The target is the mannose-6-phosphate isomerase type II C-terminal domain-containing protein.

Target sequence: MKIVKKPWGQETWFAFTKYYVGKILFIKKGHRLSRQFHRVKHETIYTLKGKYIMELRNSKKIMKEGSVIVIPPKKIHRMYAKYGDITLVEASTPQVEDVVRLEDDYGRNK

Starting minibinder sequence: SEELYMLERLVDEILEKLERPLERAKHDPKETPADVPALGGLIATLRQIRRDAREERERLERAEQ

Predicted starting complex, target first:
């Protein structure tokens, strides 16, 4: 398994092949991920622990334990750990560098 | 291949959480979770990850004989 540190927490890549990627995301309370989309990457995100806001292009959804969401290509999204630390499972297609950041609290969108 | 065994256990734990609402829905349709197709797709992917991990662990164990 591979641990990838992020400014908002960490990812644990528990599976990584040319066919799929499986990750556990740990996101610290108060942190907001990039407002972003993917060109070709398709992913599904499930909430294992905690509660957060999923910010979509024109709406916001509260996600809680058991919540699931599909993020197809081109879908603008941002995850915000407003209420506490959260743990998420992500399964995706293998394009791990396919991220277009529109806004980023950590300056990675330049 | 202890890392592969730990992966299989991690995926098993996740699958138990995901499958429980679907099992409840079989007995009480009012307990059907939101977005059953999304949940089903995630379950299928995790099952494939577990299968691939198990097959690779078994391959490595045969090579050690």
């Amino acid at each position: 398994m591979k641990i990838v540190k992020k400014p908002w927490g960490q990812e644990t890549w528990f599976a990584f092949t040319k066919y799929y990627v499986g990750k556990i995301l740990f996101i610290k309370k108060g942190h907001r991920l990039s407002r972003q989309f993917h060109r070709v990457k398709h992913e599904t995100i499930y909430t294992l622990k905690g509660k957060y806001i999923m910010e979509l292009r024109n709406s916001k959804k509260i996600m809680k334990e058991g919540s699931v969401i599909v993020i197809p290509p081109k879908k603008i999204h941002r995850m915000y750990a407003k209420y506490g630390d959260i743990t998420l499972v992500e399964a995706s297609t293998p394009q791990v560098e396919d991220v277009v950041r529109l806004e980023d609290d950590y300056g990675r969108n330049k | 291949s202890e890392e592969l065994y730990m992966l299989e256990r991690l995926v098993d734990e996740i699958l138990e959480k995901l499958e429980r609402p679907l099992e409840r829905a079989k007995h009480d349709p009012k307990e059907t979770p939101a977005d059953v197709p999304a949940l089903g797709g995630l379950i299928a992917t995790l099952r494939q990850i577990r299968r691939d991990a198990r097959e690779e662990r078994e391959r490595l164990e045969r090579a050690e004989q």

None of these binders has been made or assayed, and every structure and binding effect is a computed prediction.

The first step is Leu7→Ile, in the binder's first helix, and its predicted effect is strongly positive. Leucine and isoleucine both rest against the target's Met1 and Phe14, so the contacts do not explain the gain. The two are equal in size, but isoleucine branches at the β-carbon, next to the backbone, and that shape may suit the site better. The Ile7 variant becomes the working design, the one on which further substitutions are made.

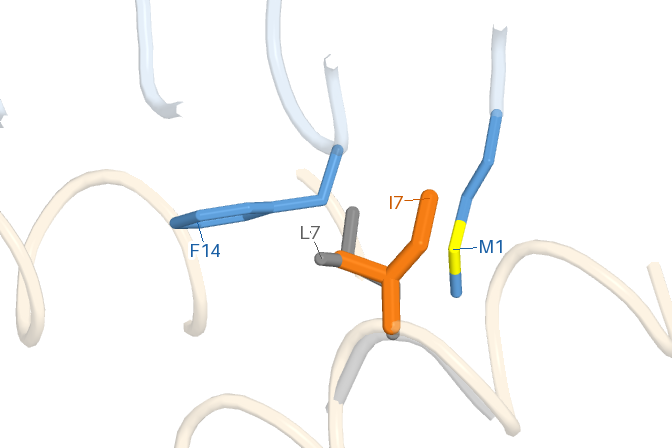
Leu7→Ile beside target Met1 and Phe14, with the old side chain in gray, the new one in orange and the target's residues in blue. Here and below, any dashes link polar atoms that lie close in one sampled model; only those that persist from model to model count as bonds in the text.

Glu31→Tyr, in the loop between the binder's helices, has a neutral predicted effect. Glutamate has no lasting contact with the target, whereas tyrosine lies against target Gly66 and hydrogen-bonds to its backbone. Binder Asp35 also meets target Val68, but binder Ile14 leaves target Leu48 and binder Leu42 leaves target Thr44. The gains and losses may offset one another, and the working design keeps Glu31.

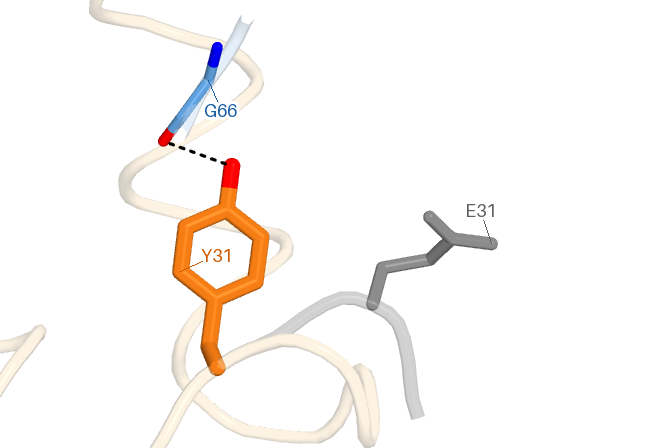
Glu31→Tyr near target Gly66, with the old binder laid onto the new pose.

With Pro21→Thr, in the first helix, the predicted effect is positive. Proline makes no consistent contact, while threonine hydrogen-bonds to target Tyr46 and sits against both that residue and target Gly66. In addition, the backbone of binder Lys17 gains a hydrogen bond to target Tyr46, and binder Leu42 reaches target Ala91. A small side chain with a hydroxyl and a methyl group plausibly suits a tyrosine, which offers both a polar tip and a ring. Removing proline, which lacks the amide hydrogen used in helical bonding, may also help. Thr21 joins the working design.

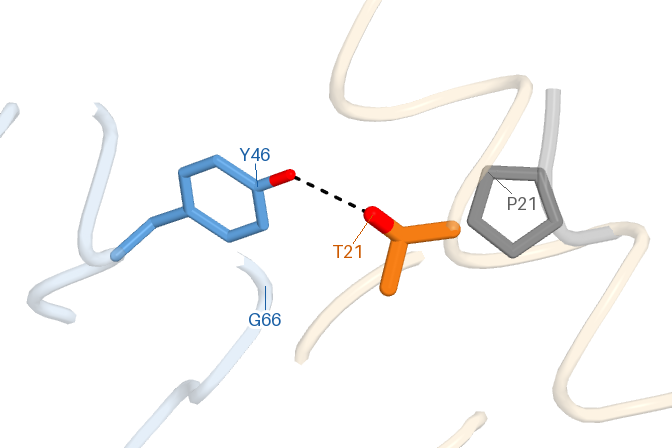
Pro21→Thr with target Tyr46 and Gly66.

The next step pairs Lys17→Arg with His27→Arg, both in the first helix, and is predicted to be neutral. Arg17 retains the hydrogen bond from its own backbone to target Tyr46. It also lies along target Leu48, bonds to that residue's backbone and forms a salt bridge with target Glu65. Binder position 27 stays out of the interface before and after. Polar contacts on a surface must compete with water, which may be why these bring no net benefit. Neither substitution is kept.

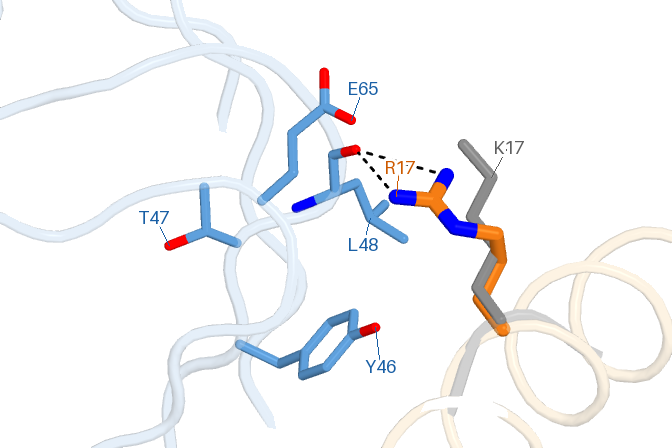
Lys17→Arg with target Tyr46, Thr47, Leu48 and Glu65.

Met6→Val, near the start of the first helix, leaves predicted binding essentially unchanged. The binder's methionine leans on target Met1, which the shorter valine only grazes. Since this contact can be weakened at no evident cost, it probably contributes little. Met6 stays.

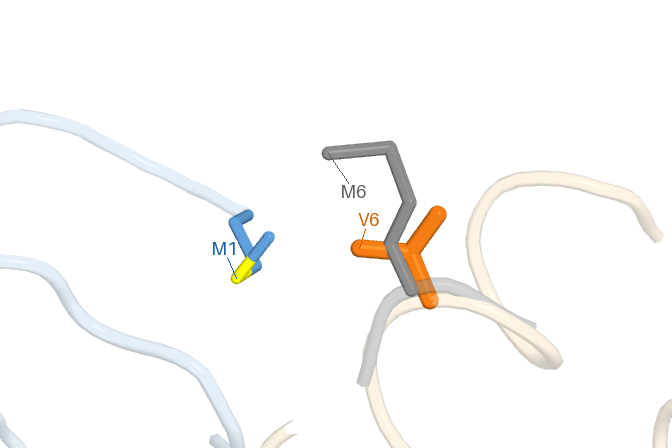
Met6→Val beside target Met1.

For Ile49→Glu, in the second helix, the predicted effect is strongly negative. Isoleucine fits against Phe14, Ala15 and Tyr20, a largely nonpolar patch on the target's strands. With glutamate, the binder cannot be placed reliably on the target, so there are no new contacts to interpret. A likely cause is that a carboxylate here would have to shed its water with no positive charge in the patch to compensate. The working design retains Ile49.

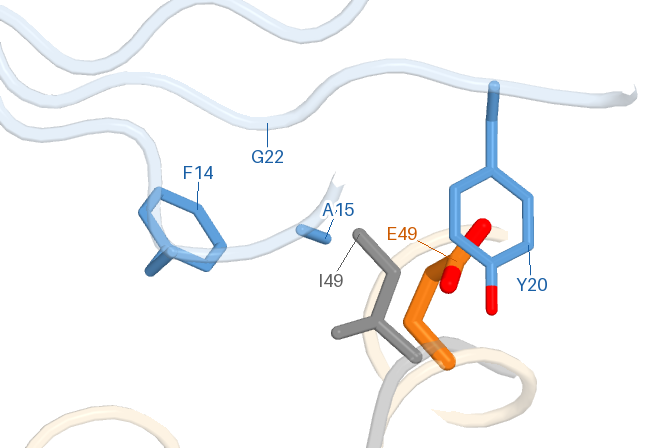
Ile49→Glu with target Phe14, Ala15, Tyr20 and Gly22, the variant laid onto the earlier design's pose.

Lys17→Tyr comes out neutral in the prediction. The ring adds packing against target Tyr46 and Leu48, while binder Ile14 trades target Leu48 for target Phe14. The hydrogen bond from position 17 to target Tyr46 survives, as it does with arginine, since it is made by the binder's backbone. Lysine, arginine and tyrosine fare alike, suggesting that the side chain matters little here, and Lys17 remains.

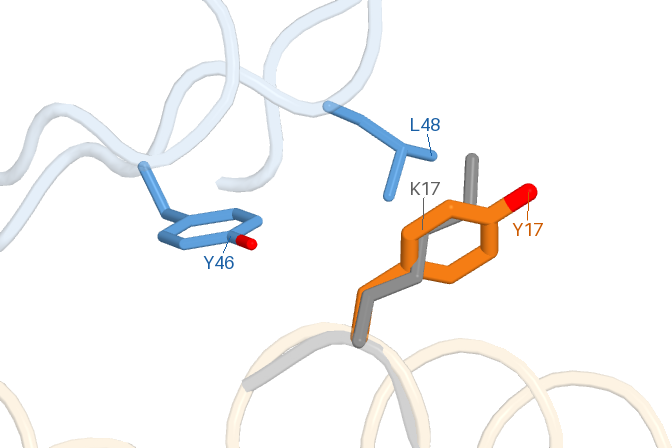
Lys17→Tyr with target Tyr46 and Leu48.

One residue along the first helix, Leu18→Met has no appreciable predicted effect. Methionine keeps leucine's contact with target Tyr46 and extends to target Val89. Around it, binder Leu10 and Ile14 pick up target Ile24, and binder Lys17 replaces Ile14 against target Leu48. In the binder's second helix, however, Leu39 and Thr45 lose target Val68 and Ala91, respectively. The longer side chain seems to redistribute the packing without improving it, and it is not adopted.

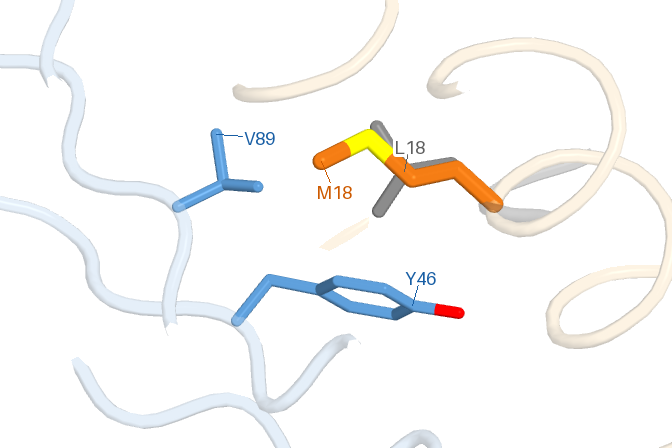
Leu18→Met with target Tyr46 and Val89.

The predicted effect of Ile7→Thr is neutral. In the current working design, Ile7 rests on target Met1 alone. Threonine instead lies against target Phe14 and hydrogen-bonds to its backbone, while binder Ile14 gains contact with that phenylalanine and binder Met6 loses target Met1. Threonine is β-branched like isoleucine, which fits the idea that shape matters at this position, although its hydrogen bond could also be making up for lost packing. Ile7 is retained.

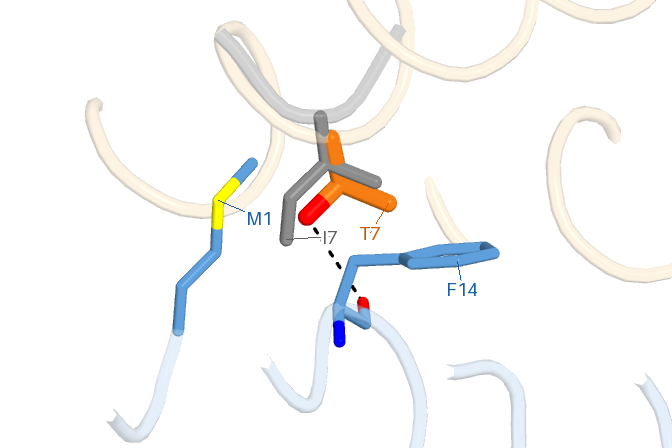
Ile7→Thr with target Met1 and Phe14.

Glu3→Asp and Arg9→Ala, made together in the first helix, are neutral for predicted binding. Aspartate, though shorter, hydrogen-bonds to the backbone of target Met1 just as glutamate does. Neither arginine nor alanine at binder position 9 engages the target in a sustained way. Unchanged contacts agree with an unchanged outcome, and the pair is set aside.

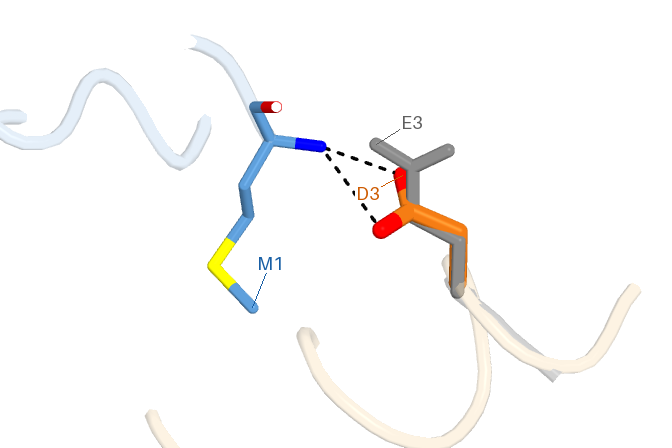
Glu3→Asp beside target Met1.

When Ile7→Gln is combined with Leu39→Ile in the second helix, the predicted effect is negative. Gln7 exchanges target Met1 for packing on target Phe14 and a hydrogen bond to its backbone. Leu39 spans target Tyr46 and Val68, but Ile39 reaches only the valine. Binder Ile14 shifts from target Leu48 to Phe14 as binder Lys17 takes up Leu48, and binder Thr45 and Ile49 lose target Ala91 and Phe14, respectively. Looser seating of the second helix may account for the decline, but the blame cannot be assigned to either substitution alone. Both are dropped.

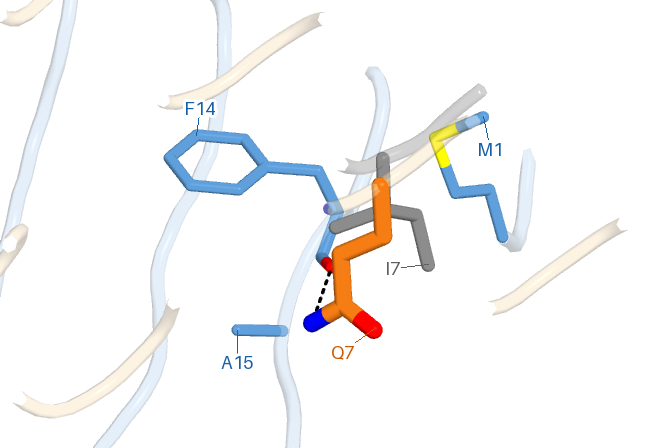
Ile7→Gln with target Met1, Phe14 and Ala15.

Thr21→Leu carries a negative predicted effect. Leucine still touches target Gly66, but it gives up threonine's packing and hydrogen bond with target Tyr46. Binder Lys17 loses its backbone bond to that tyrosine and replaces binder Ile14 against target Leu48, and binder Ala38 parts from target Val68. Leucine is a good helix former, so the result suggests that threonine offers more than relief from proline: its small size and hydroxyl probably help to seat target Tyr46. Thr21 stays.

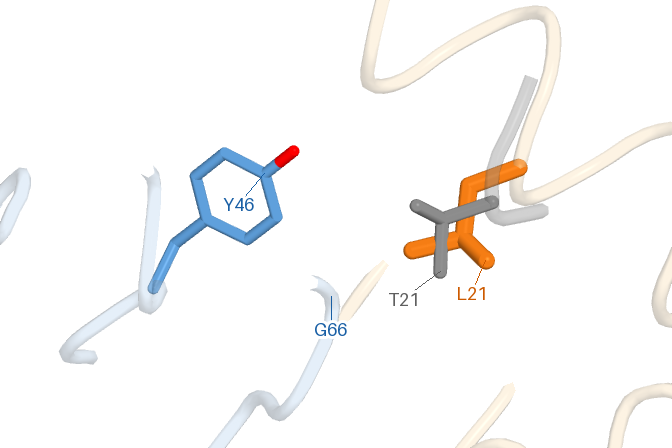
Thr21→Leu with target Tyr46 and Gly66.

In the middle of the first helix, Ile14→Tyr has a strongly negative predicted effect. Isoleucine contacts target Leu48 and Val89. Tyrosine keeps both and adds target Phe14 and Ile24, while binder Leu10 loses its hold on target Phe14. The wider reach is evidently no advantage. The large ring may crowd a space suited to an aliphatic side chain, or carry its hydroxyl into nonpolar surroundings, though the contacts alone do not settle the cause. The working design keeps Ile14.

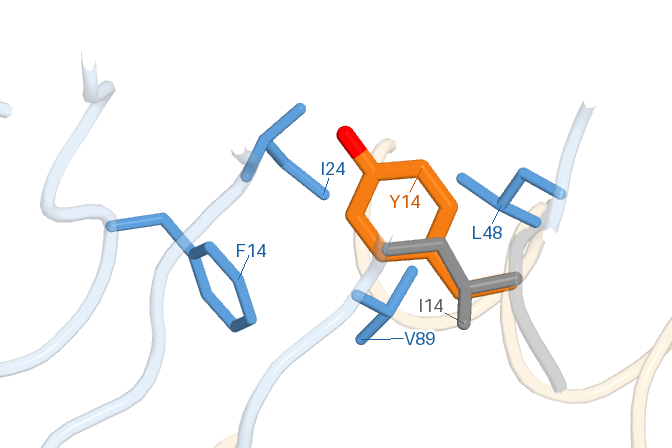
Ile14→Tyr among target Phe14, Ile24, Leu48 and Val89.

For Thr21→Tyr, the predicted effect is negative by a large margin. Threonine's fit against target Tyr46 and Gly66 gives way to a complex with no dependable arrangement. Tyrosine also has a hydroxyl, but holds it much farther from the backbone, at the end of a rigid ring. Taken with the leucine variant, this suggests that the site needs a polar group on a short side chain. The substitution is rejected.

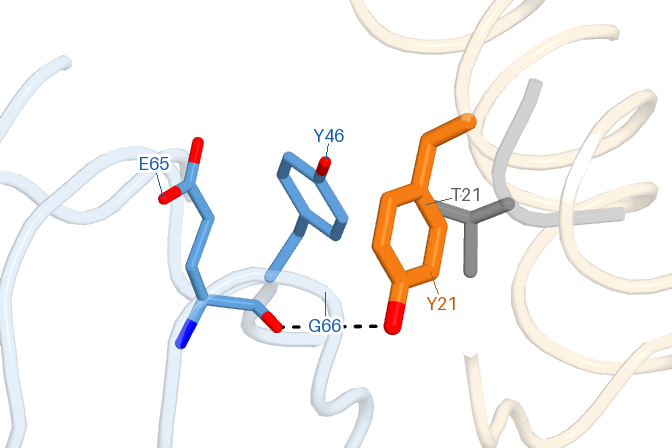
Thr21→Tyr with target Tyr46, Glu65 and Gly66.

Asp35→Met, early in the second helix, makes no real difference to predicted binding. Aspartate just brushes target Val68, and methionine settles against it. Although a nonpolar side chain is the more natural partner for valine, this contact may be too peripheral to count for much. Asp35 remains in place.

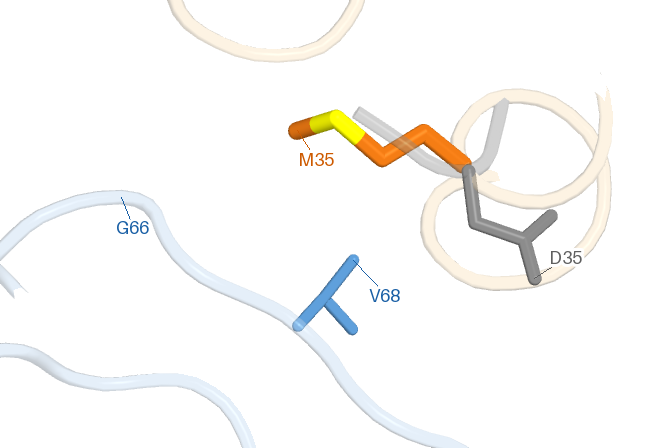
Asp35→Met with target Gly66 and Val68.

Val11→Leu together with Thr21→Tyr, both in the first helix, gives a strongly negative predicted effect. In the working design Val11 lies on target Phe14, and Thr21 engages target Tyr46 and Gly66. The variant yields no trustworthy model of the complex. Tyr21 alone produces the same kind of failure, so this step says little about leucine at position 11, except that it does not rescue the design. Neither is carried forward.

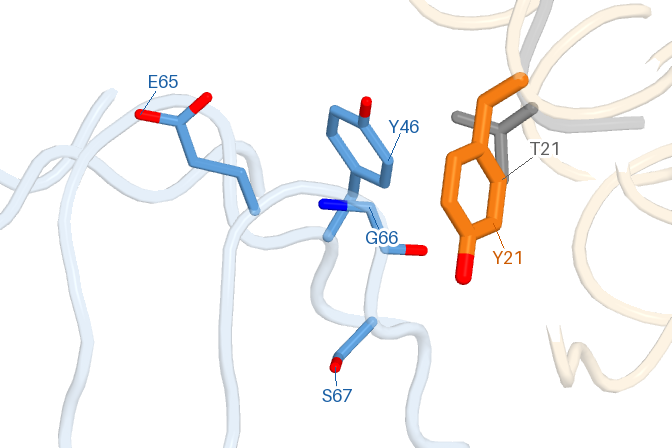
Thr21→Tyr with target Tyr46, Glu65, Gly66 and Ser67.

The prediction for Gly40→Ala, in the second helix, is neutral. Neither residue makes persistent contact with the target. Alanine generally stabilizes a helix better than glycine does, but any such benefit does not show in the computed binding, and Gly40 is kept.

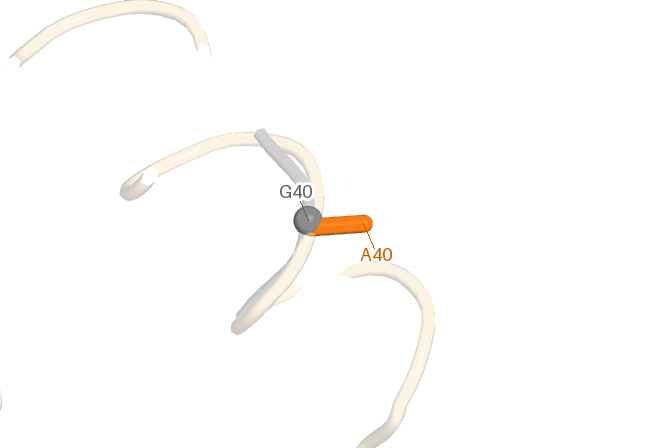
Gly40→Ala, with no target residue close enough to be drawn.

Leu18→Val in the first helix is paired with Glu31→Tyr in the loop, and the predicted effect is positive. Valine preserves leucine's contact with target Tyr46. Tyr31, unlike glutamate, rests on target Gly66 and hydrogen-bonds to its backbone. Binder Asp35 closes on target Val68, binder Leu42 loses target Ala91, and binder Lys30 comes near target Lys64, a potentially repulsive pairing. Tyr31 alone is neutral in an earlier design that still has Pro21, and Val18 is never tried alone, so neither can take the credit. One possibility is that the smaller valine lets the helix and loop settle together. Both enter the working design.

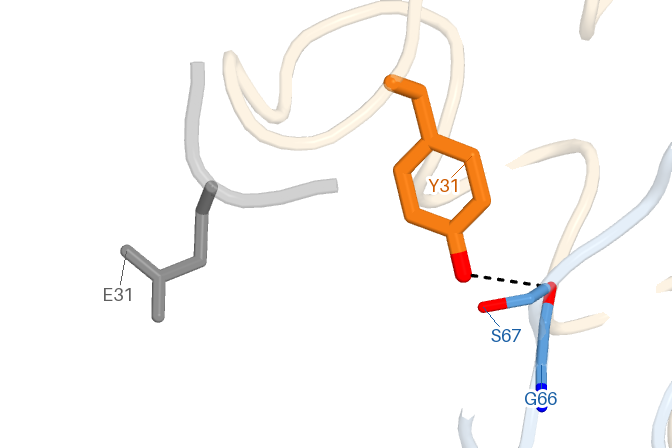
Glu31→Tyr near target Gly66 and Ser67, with the old binder laid onto the new pose.

The best design overall therefore carries Leu7→Ile, Leu18→Val, Pro21→Thr and Glu31→Tyr. Relative to the start, their combined predicted effect is strongly positive, and the interface is modelled with confidence.

Final sequence: SEELYMIERLVDEILEKVERTLERAKHDPKYTPADVPALGGLIATLRQIRRDAREERERLERAEQ

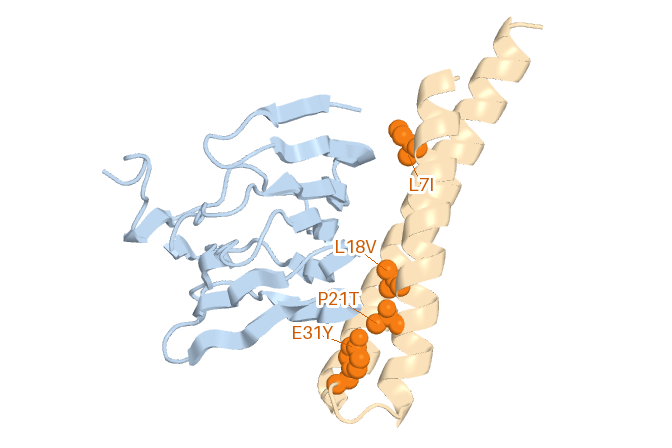
The whole final complex, with the target in pale blue, the binder in pale orange and the side chains that differ from the start as orange spheres.

The predictions favor a binder that covers the target's nonpolar strands with aliphatic side chains from two helices. Binder Leu10, Val11, Leu46 and Ile49 gather around target Phe14, with Ile49 also covering target Ala15 and Tyr20. Binder Val18, Leu39 and Leu42 surround target Tyr46, and binder Ile14 lies on target Leu48 and Val89. Binder Ala38 and Thr45 extend the packing to target Val68 and Ala91, while binder Glu3 and Asp52 hydrogen-bond to the target's Met1 backbone and Tyr20, respectively. Several of these positions are never varied, so their roles rest on the modelled structure alone.

The clearest predicted preferences are at binder positions 7, 14, 21 and 49. Position 7 does well with a β-branched residue, either isoleucine or threonine. Position 14 favors compact isoleucine over tyrosine, and position 49 favors nonpolar isoleucine over glutamate. Position 21 does best with threonine, a short side chain able to hydrogen-bond to target Tyr46. With Thr21 present, valine at 18 and tyrosine at 31 are favored as a pair.

The predictions argue against a negative charge at binder position 49, a bulky polar ring at 14 and large side chains at 21, as well as the combination of Gln7 with Ile39. They are indifferent to the substitutions tried at 3, 6, 9, 17, 27, 35 and 40, even where those add contacts. On this target, they reward a close match of size and polarity around Phe14 and Tyr46 more than a broader reach.